# Side-chain changes in a minibinder against a Paraburkholderia phage tail assembly protein

Target sequence: MNDFDEEAKKEDPPAELPSEKTIVLRKPITIGAGADQVVYSEITLNEPSVDQIEKFIKKLKGTNEIDAMRYFVALVSGVLPSVIGQMGARDWNDAQEYLQAFFPKSGSPAIGNM

Starting minibinder sequence: HHHHRRRRERERELYRRMVPLYRRYLERFVRDFRRNPERFRRNPRAGERAFERTLDDFERAAEREFGGDEFFPNVLPFFRFMFRVAFFILFYLR

The two are predicted to dock like this:
């Protein structure tokens, strides 16, 4: 694709979030040792389903905010919570930025009628 | 290596220290909401504005108490997200 591809530049529908976000980890995560080692160089987050949001809220009620968020990121990425817990702070914040956008903002005109 | 472990522990400690402050502000809003829910049903924008004020008050209090911590910029966005989740639960899932 060259730099002036007009078909990709401004295609509506606007305001829709991408259905997935791939985060290239600034510091790869290594699990295990020796021949059974697994290395994560990226984490792909998917738009949360209603079921996944419900599970997140149940976890929040049953535990705490920190454990629930780790669990939620694990749910939408398909990666174990123990691996998610090893994400660097900047990568973690990138994940939260993507996911929070699926939750309504207070004070937004669109939020008042949802 | 143990330096990285110590930094992560300090960051995790800030998360833990901010949770009670977050809960105090959210619980105060929930109590006010439960005391007069009809006010918010009649005027959802008033409820949204009151929630925004609560979030703003939390952020100011958090900055006063924790703003000098090197990890504060990394940790604050988590609590903003948690407020967004709380807003969703209170205003959209009831």

The site on this phage tail assembly protein combines a largely hydrophobic helical surface, including Phe56, Ile57, Ile66, Met69 and Trp92, with acidic Glu65 and a loop running from Phe103 to Gly107. The binder's fourth helix covers most of it, while the first helix approaches Glu65, Ile66 and Trp92 and the third reaches the loop.

All structures and binding effects here are computed predictions, with no experimental measurement behind them. Each variant changes the binder and is compared with the parent, the best design up to that point.

## Variant 1: tryptophan in place of Phe88

Phe88, in the binder's fourth helix, rests against target Ile57, Phe103 and Pro104. Tryptophan here is predicted to be severely damaging. It keeps Phe103 and reaches target Ile53, but loses the other two partners as the binder shifts, and binder Glu52 leaves the loop. The larger ring probably cannot fit without displacing its surroundings.

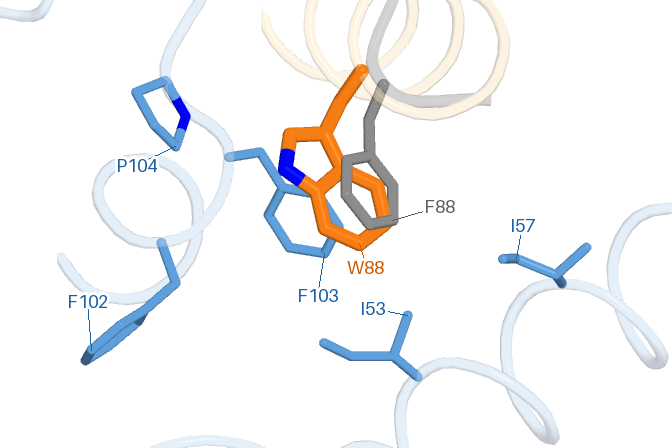
Tryptophan (orange) in place of Phe88 (gray), with target residues including Ile53, Ile57, Phe103 and Pro104 in blue. Throughout, dashed lines are the polar contacts of just the one model drawn; a bond that most other predictions lack is treated as absent in the text.

## Variant 2: leucine in place of Phe72

Binder Phe72, early in the fourth helix, has no persistent contact with the target. The change to leucine is predicted to be damaging. Leucine also stays clear, yet binder Glu52 loses target Ser106 and Gly107. Altered packing within the binder may be responsible.

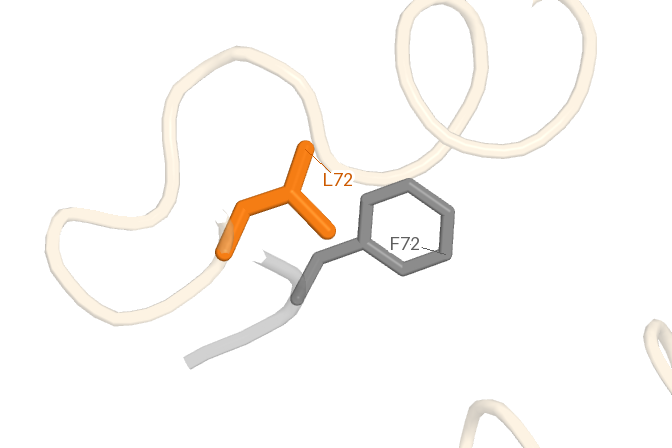
Leucine in place of binder Phe72, with no target residue near enough to draw.

## Variant 3: valine in place of Tyr15, lysine in place of Arg16, phenylalanine in place of Leu93

In the first helix, Tyr15 lies against target Ile66 and hydrogen-bonds to Trp92, while Arg16 grazes Ile66. Fourth-helix Leu93 just reaches target Ile57. Together the changes are predicted to be highly damaging, and the binder cannot be placed reliably. Losing the tyrosine's contacts may contribute, but no change is isolated.

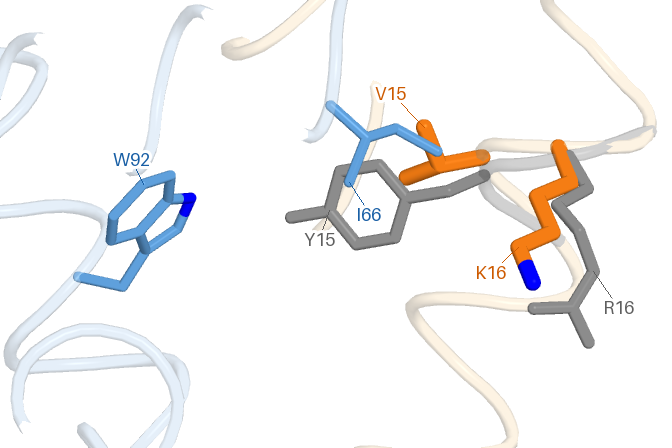
Valine in place of Tyr15 and lysine in place of Arg16, with target Ile66 and Trp92.

## Variant 4: phenylalanine in place of Glu11, glutamine in place of Tyr15, leucine in place of Val19

These positions share one face of the first helix. Glu11 brushes target Ala89, Tyr15 engages Ile66 and Trp92, and Val19 skims Glu65 and Ile66. The combination is predicted to be advantageous and becomes the parent.

Phe11 now covers target Ala89 and Trp92, Gln15 retains Ile66, and Leu19 settles against Glu65 and Ile66. Binder His4 and Arg8 gain target Lys27 and Gln86, respectively, and binder Glu48 takes over from Glu52 at Ser106. Broader hydrophobic contact is a likely reason, although this variant cannot apportion the credit.

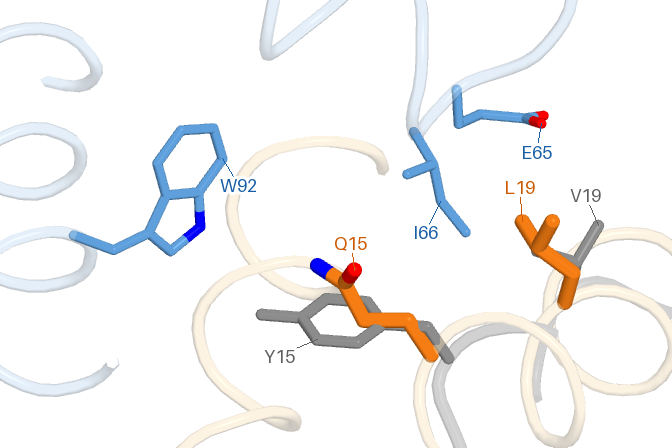
Glutamine in place of Tyr15 and leucine in place of Val19, with target Glu65, Ile66 and Trp92.

## Variant 5: methionine in place of Arg23, aspartate in place of Phe78, tryptophan in place of Phe88

First-helix Arg23 forms a salt bridge with target Glu65. In the fourth helix, Phe78 contacts target Glu65, Ile66, Met69 and Gln96, and Phe88 meets Phe103 and Pro104. This set is predicted to be severely damaging, and no dependable complex emerges. Each change is suspect: one removes a salt bridge, one puts negative charge near Glu65, and one has already fared badly alone.

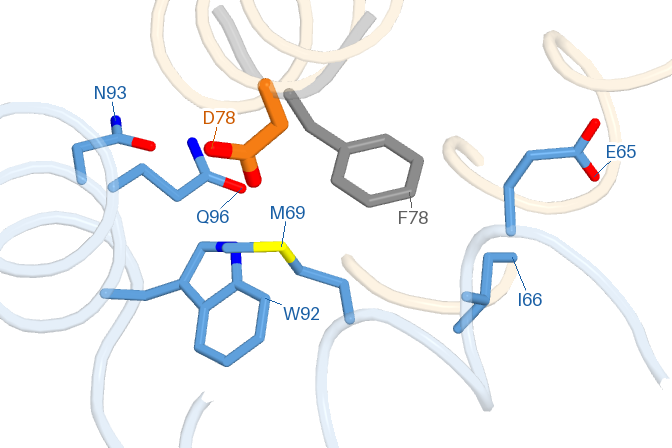
Aspartate in place of Phe78, overlaid on the parent's pose, with target Glu65, Ile66, Met69 and Gln96.

## Variant 6: tyrosine in place of Phe87

Fourth-helix Phe87 lies along Lys105 of the target loop. Tyrosine is predicted to be tolerated, with no clear gain, so the parent stands. The ring keeps the same contact, and its added hydroxyl seems neither to help nor to interfere.

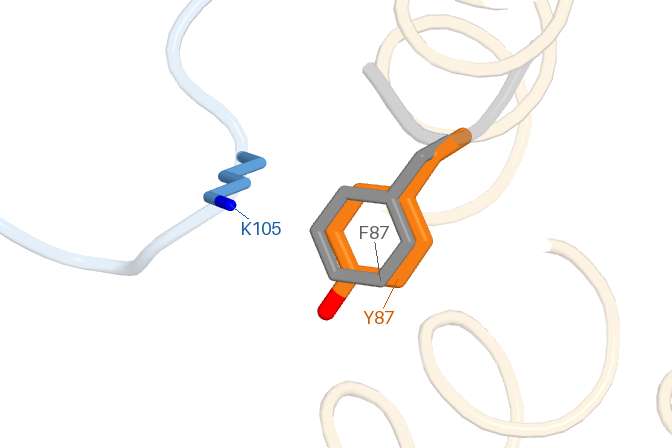
Tyrosine in place of Phe87, beside target Lys105.

## Variant 7: serine in place of Ala86

Ala86 sits in the fourth helix without a lasting target partner. The change is predicted to be neutral and is not kept. Serine finds no partner either and is probably small enough to fit. Binder Glu52 loses a salt bridge to target Lys105, and Phe87 its packing there, at little apparent cost.

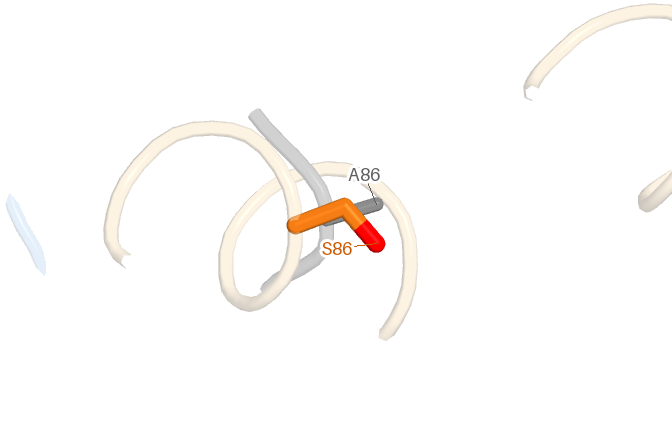
Serine in place of Ala86, with no target residue within drawing range.

## Variant 8: serine in place of Phe78

The ring of binder Phe78 spans target Glu65, Ile66, Met69 and Gln96. Shrinking it to serine is predicted to be damaging. Serine only brushes target Met69, Trp92 and Gln96, and binder Asn74 loses its backbone hydrogen bond to Asn93. Binder Phe81 and Met82 pick up target Phe72 and Met69, respectively, but apparently cannot make up for the missing ring.

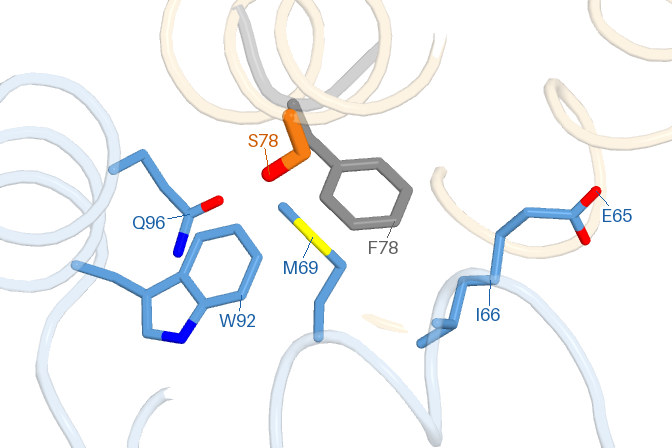
Serine in place of Phe78, among target Glu65, Ile66, Met69, Trp92 and Gln96.

## Variant 9: leucine in place of Phe11

In the parent's first helix, Phe11 touches target Ala89 and Trp92. Leucine is predicted to be damaging. It holds Ala89 but not Trp92, and the backbone hydrogen bond from binder Asn74 to target Asn93 disappears. Hydrophobicity alone seems insufficient without the reach or flat face of a ring.

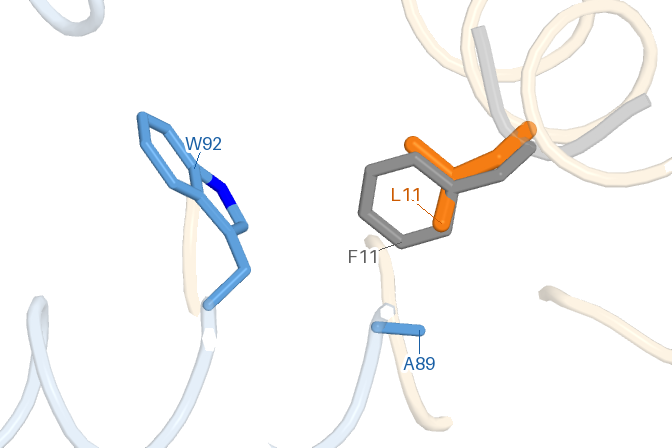
Leucine in place of Phe11, near target Ala89 and Trp92.

## Variant 10: leucine in place of Asn74

Fourth-helix Asn74 rests on target Ala89 and makes a backbone hydrogen bond to Asn93. Leucine is predicted to be advantageous and is carried forward. Both contacts persist, so they do not explain the gain. A nonpolar side chain may simply cost less to bury beside alanine than an amide does.

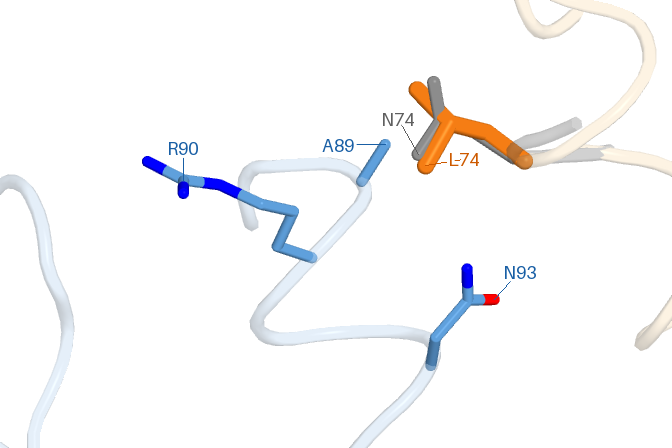
Leucine in place of Asn74, with target Ala89, Arg90 and Asn93.

## Variant 11: glutamate in place of Arg16, valine in place of Leu19, arginine in place of Met82

Binder Arg16 grazes target Ile66, Leu19 contacts Glu65 and Ile66, and fourth-helix Met82 lies against Leu60 and Glu65. The three changes are predicted to be strongly damaging, leaving the binder's position uncertain. A charge near target Leu60 and a shorter side chain at binder position 19 are plausible causes that cannot be separated.

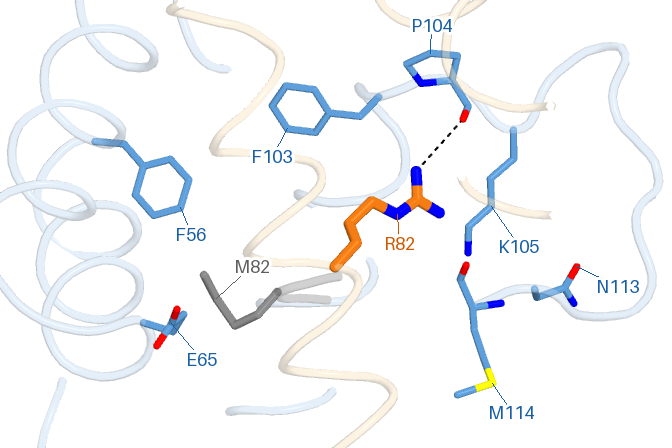
Arginine in place of Met82, with target residues including Phe56, Glu65, Phe103 and Lys105.

## Variant 12: glutamate in place of Phe11

This change restores the starting residue where Phe11 covers target Ala89 and Trp92. It is predicted to be severely damaging. Glutamate keeps only Ala89, and binder Phe87 loses target Lys105. Leucine also misses Trp92 but costs less, which suggests an added penalty for charge on this nonpolar patch. The reversal supports a substantial role for Phe11 in variant 4.

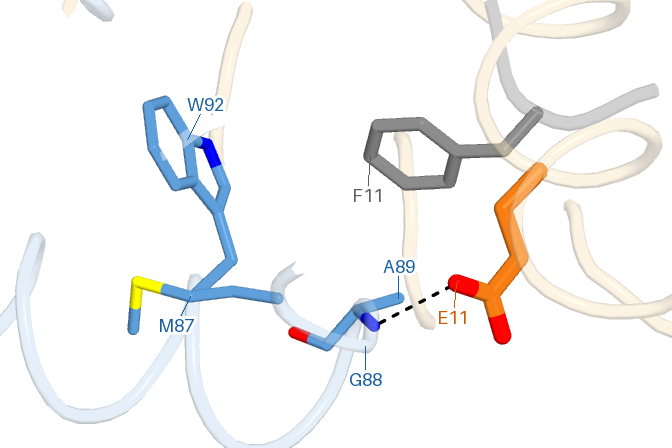
Glutamate in place of Phe11, with target Met87, Gly88, Ala89 and Trp92.

## Variant 13: arginine in place of Leu19

First-helix Leu19 sits against target Glu65 and Ile66. Arginine here is predicted to be damaging. It forms a salt bridge with Glu65 but gives up the leucine's packing, while binder Met82 trades target Leu60 for Met69. Since binder Arg23 already pairs with Glu65, a second positive charge may add little.

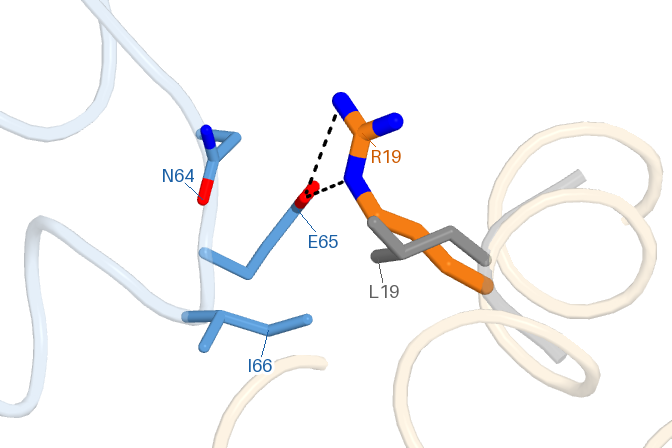
Arginine in place of Leu19, beside target Asn64, Glu65 and Ile66.

## Variant 14: methionine in place of Gln15

Gln15 contacts target Ile66 from the first helix. Methionine is predicted to be tolerated but no better, and glutamine stays. The Ile66 contact survives, although binder Met82 and Arg84 lose their packing with target Leu60 and Gln100. A flexible chain of this length appears adequate whether polar or not.

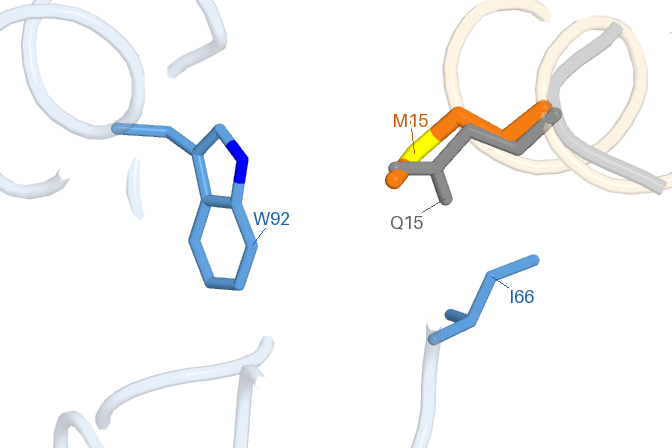
Methionine in place of Gln15, near target Ile66 and Trp92.

## Variant 15: aspartate in place of Leu19

Binder Leu19, the neighbour of target Glu65 and Ile66, now becomes short and acidic. The effect is predicted to be highly damaging. Aspartate loses both packing contacts and sits close to Glu65, and binder Met82 leaves target Leu60. Repulsion between the two carboxylates probably explains why it fares worse than arginine.

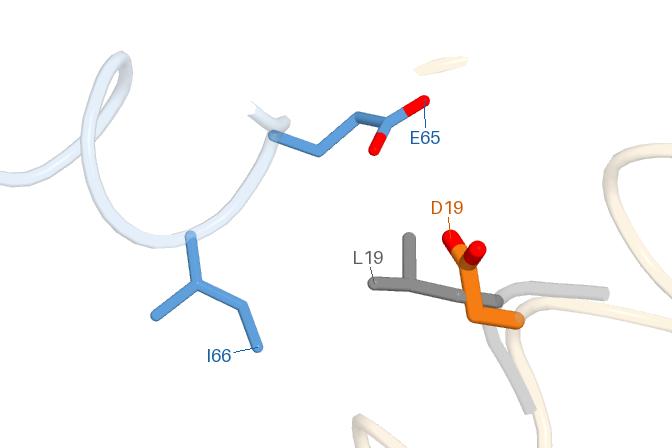
Aspartate in place of Leu19, with target Glu65 and Ile66.

## Variant 16: glutamine in place of Arg84

Fourth-helix Arg84 lies against target Gln100 and Lys105 and hydrogen-bonds to the backbone of Phe103. Glutamine is predicted to be advantageous, giving a new parent.

Gln84 keeps those contacts, adds hydrogen bonds to the backbone and side chain of target Gln100, and nestles against Phe103 and Pro104. Binder Phe88 regains target Ile57, while binder Leu19, Leu74 and Met82 lose Ile66, Ala89 and Leu60, respectively. The shorter amide probably suits the loop because it can both donate and accept hydrogen bonds without bringing positive charge near Lys105.

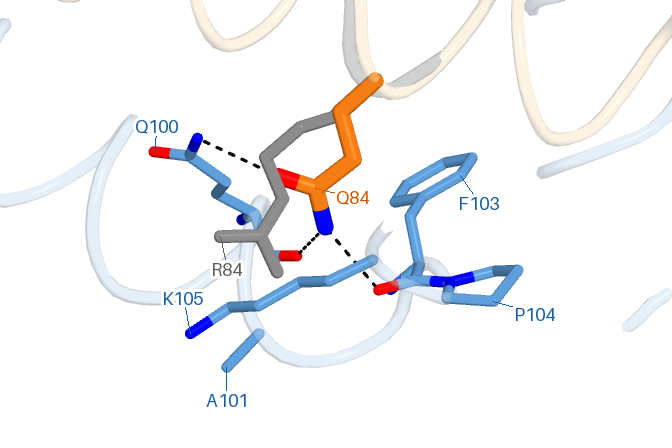
Glutamine in place of Arg84, with target Gln100, Phe103, Pro104 and Lys105.

## Variant 17: tyrosine in place of Phe81

Phe81 projects from the fourth helix among target Met69, Gln96, Leu99, Gln100 and Phe103. Adding a hydroxyl is predicted to be severely damaging. No trustworthy binding arrangement results. Unlike position 87, this enclosed, largely nonpolar site presumably lacks room or a partner for the polar group.

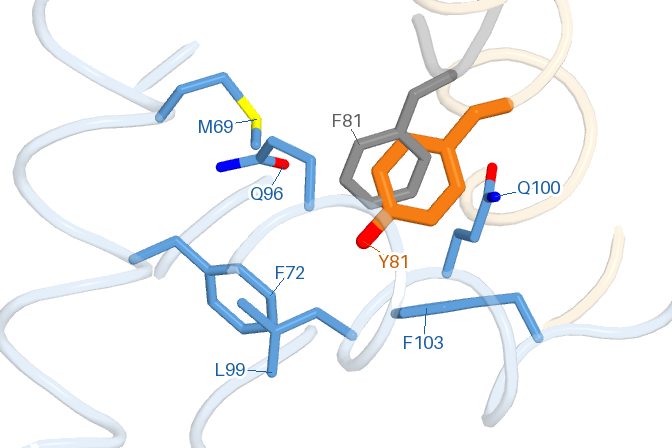
Tyrosine in place of Phe81, among target Met69, Phe72, Gln96, Leu99, Gln100 and Phe103.

## Variant 18: tyrosine in place of Arg23, alanine in place of Glu52, methionine in place of Phe81

Binder Arg23 pairs with target Glu65, third-helix Glu52 hydrogen-bonds to Ser106, and Phe81 fills the pocket beside Met69 and Phe103. The variant is predicted to be strongly damaging. Tyr23 offers Glu65 a hydrogen bond and packing instead of a salt bridge, Ala52 loses the loop, and binder Phe88 loses target Ile57. Met81 keeps the ring's partners, though perhaps less snugly. Any of the changes could contribute.

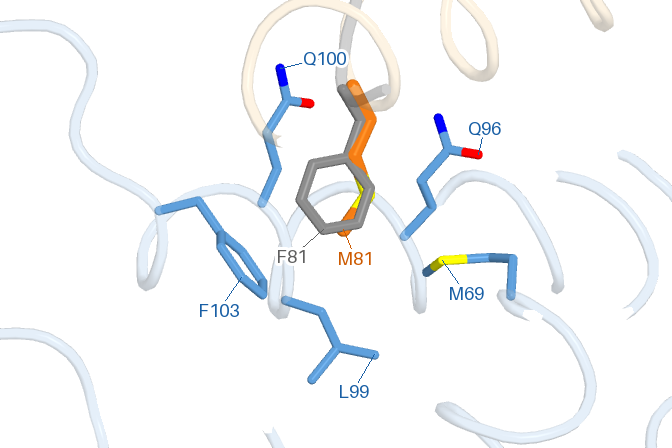
Methionine in place of Phe81, with target Met69, Gln96, Leu99, Gln100 and Phe103.

## Variant 19: arginine in place of Glu13

First-helix Glu13 makes no sustained contact with the target. Reversing its charge is predicted to be tolerated without benefit, and the parent is retained. Arginine also stays off the interface, which likely explains the indifference.

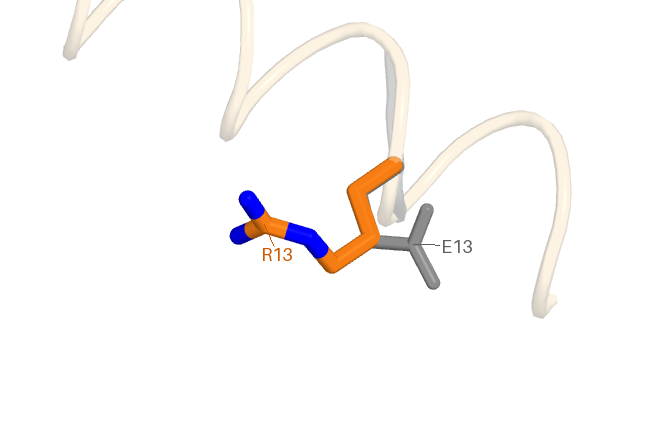
Arginine in place of Glu13, with no target residue close enough to show.

## The resulting design and what the target favors

The best design is variant 16: HHHHRRRRERFRELQRRMLPLYRRYLERFVRDFRRNPERFRRNPRAGERAFERTLDDFERAAEREFGGDEFFPLVLPFFRFMFQVAFFILFYLR

It carries phenylalanine in place of Glu11, glutamine in place of Tyr15, leucine in place of Val19 and of Asn74, and glutamine in place of Arg84. Together these changes are predicted to be highly advantageous over the start, and the interface is modelled with confidence.

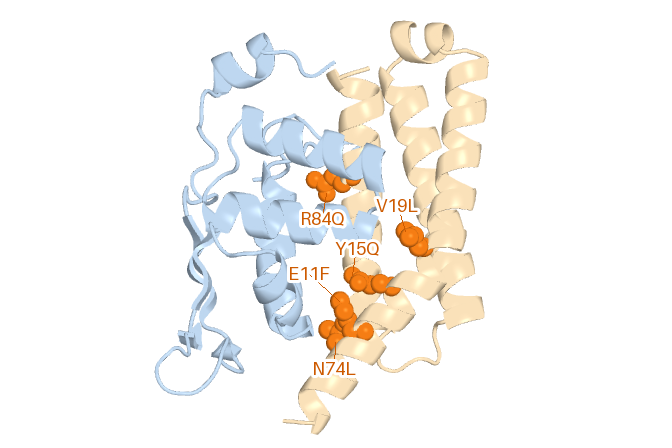
The final complex, with the target pale blue, the binder pale orange and side chains that differ from the start as orange spheres.

The predictions favor an aromatic core on the binder's fourth helix: Phe78 against target Ile66 and Met69, Phe81 among Met69, Leu99 and Phe103, and Phe88 against Ile57, Phe103 and Pro104. Fit appears exacting, since serine at 78, tyrosine at 81 and tryptophan at 88 are each disfavored alone. Binder Val85, Ile89 and Tyr92 extend this surface but remain untested. Around the core, glutamine is preferred to arginine at 84, where it hydrogen-bonds at the start of the target loop, and leucine to asparagine at 74.

On the first helix, the predictions favor a ring at 11 that reaches target Trp92, and leucine at 19 beside Glu65. The charged residues tried at these positions are best avoided, especially the acids. The salt bridge from binder Arg23 to Glu65 seems worth keeping, although it is never removed alone. The models leave more freedom at the margins, accepting arginine at 13, methionine at 15, serine at 86 and tyrosine at 87 with little effect on predicted binding.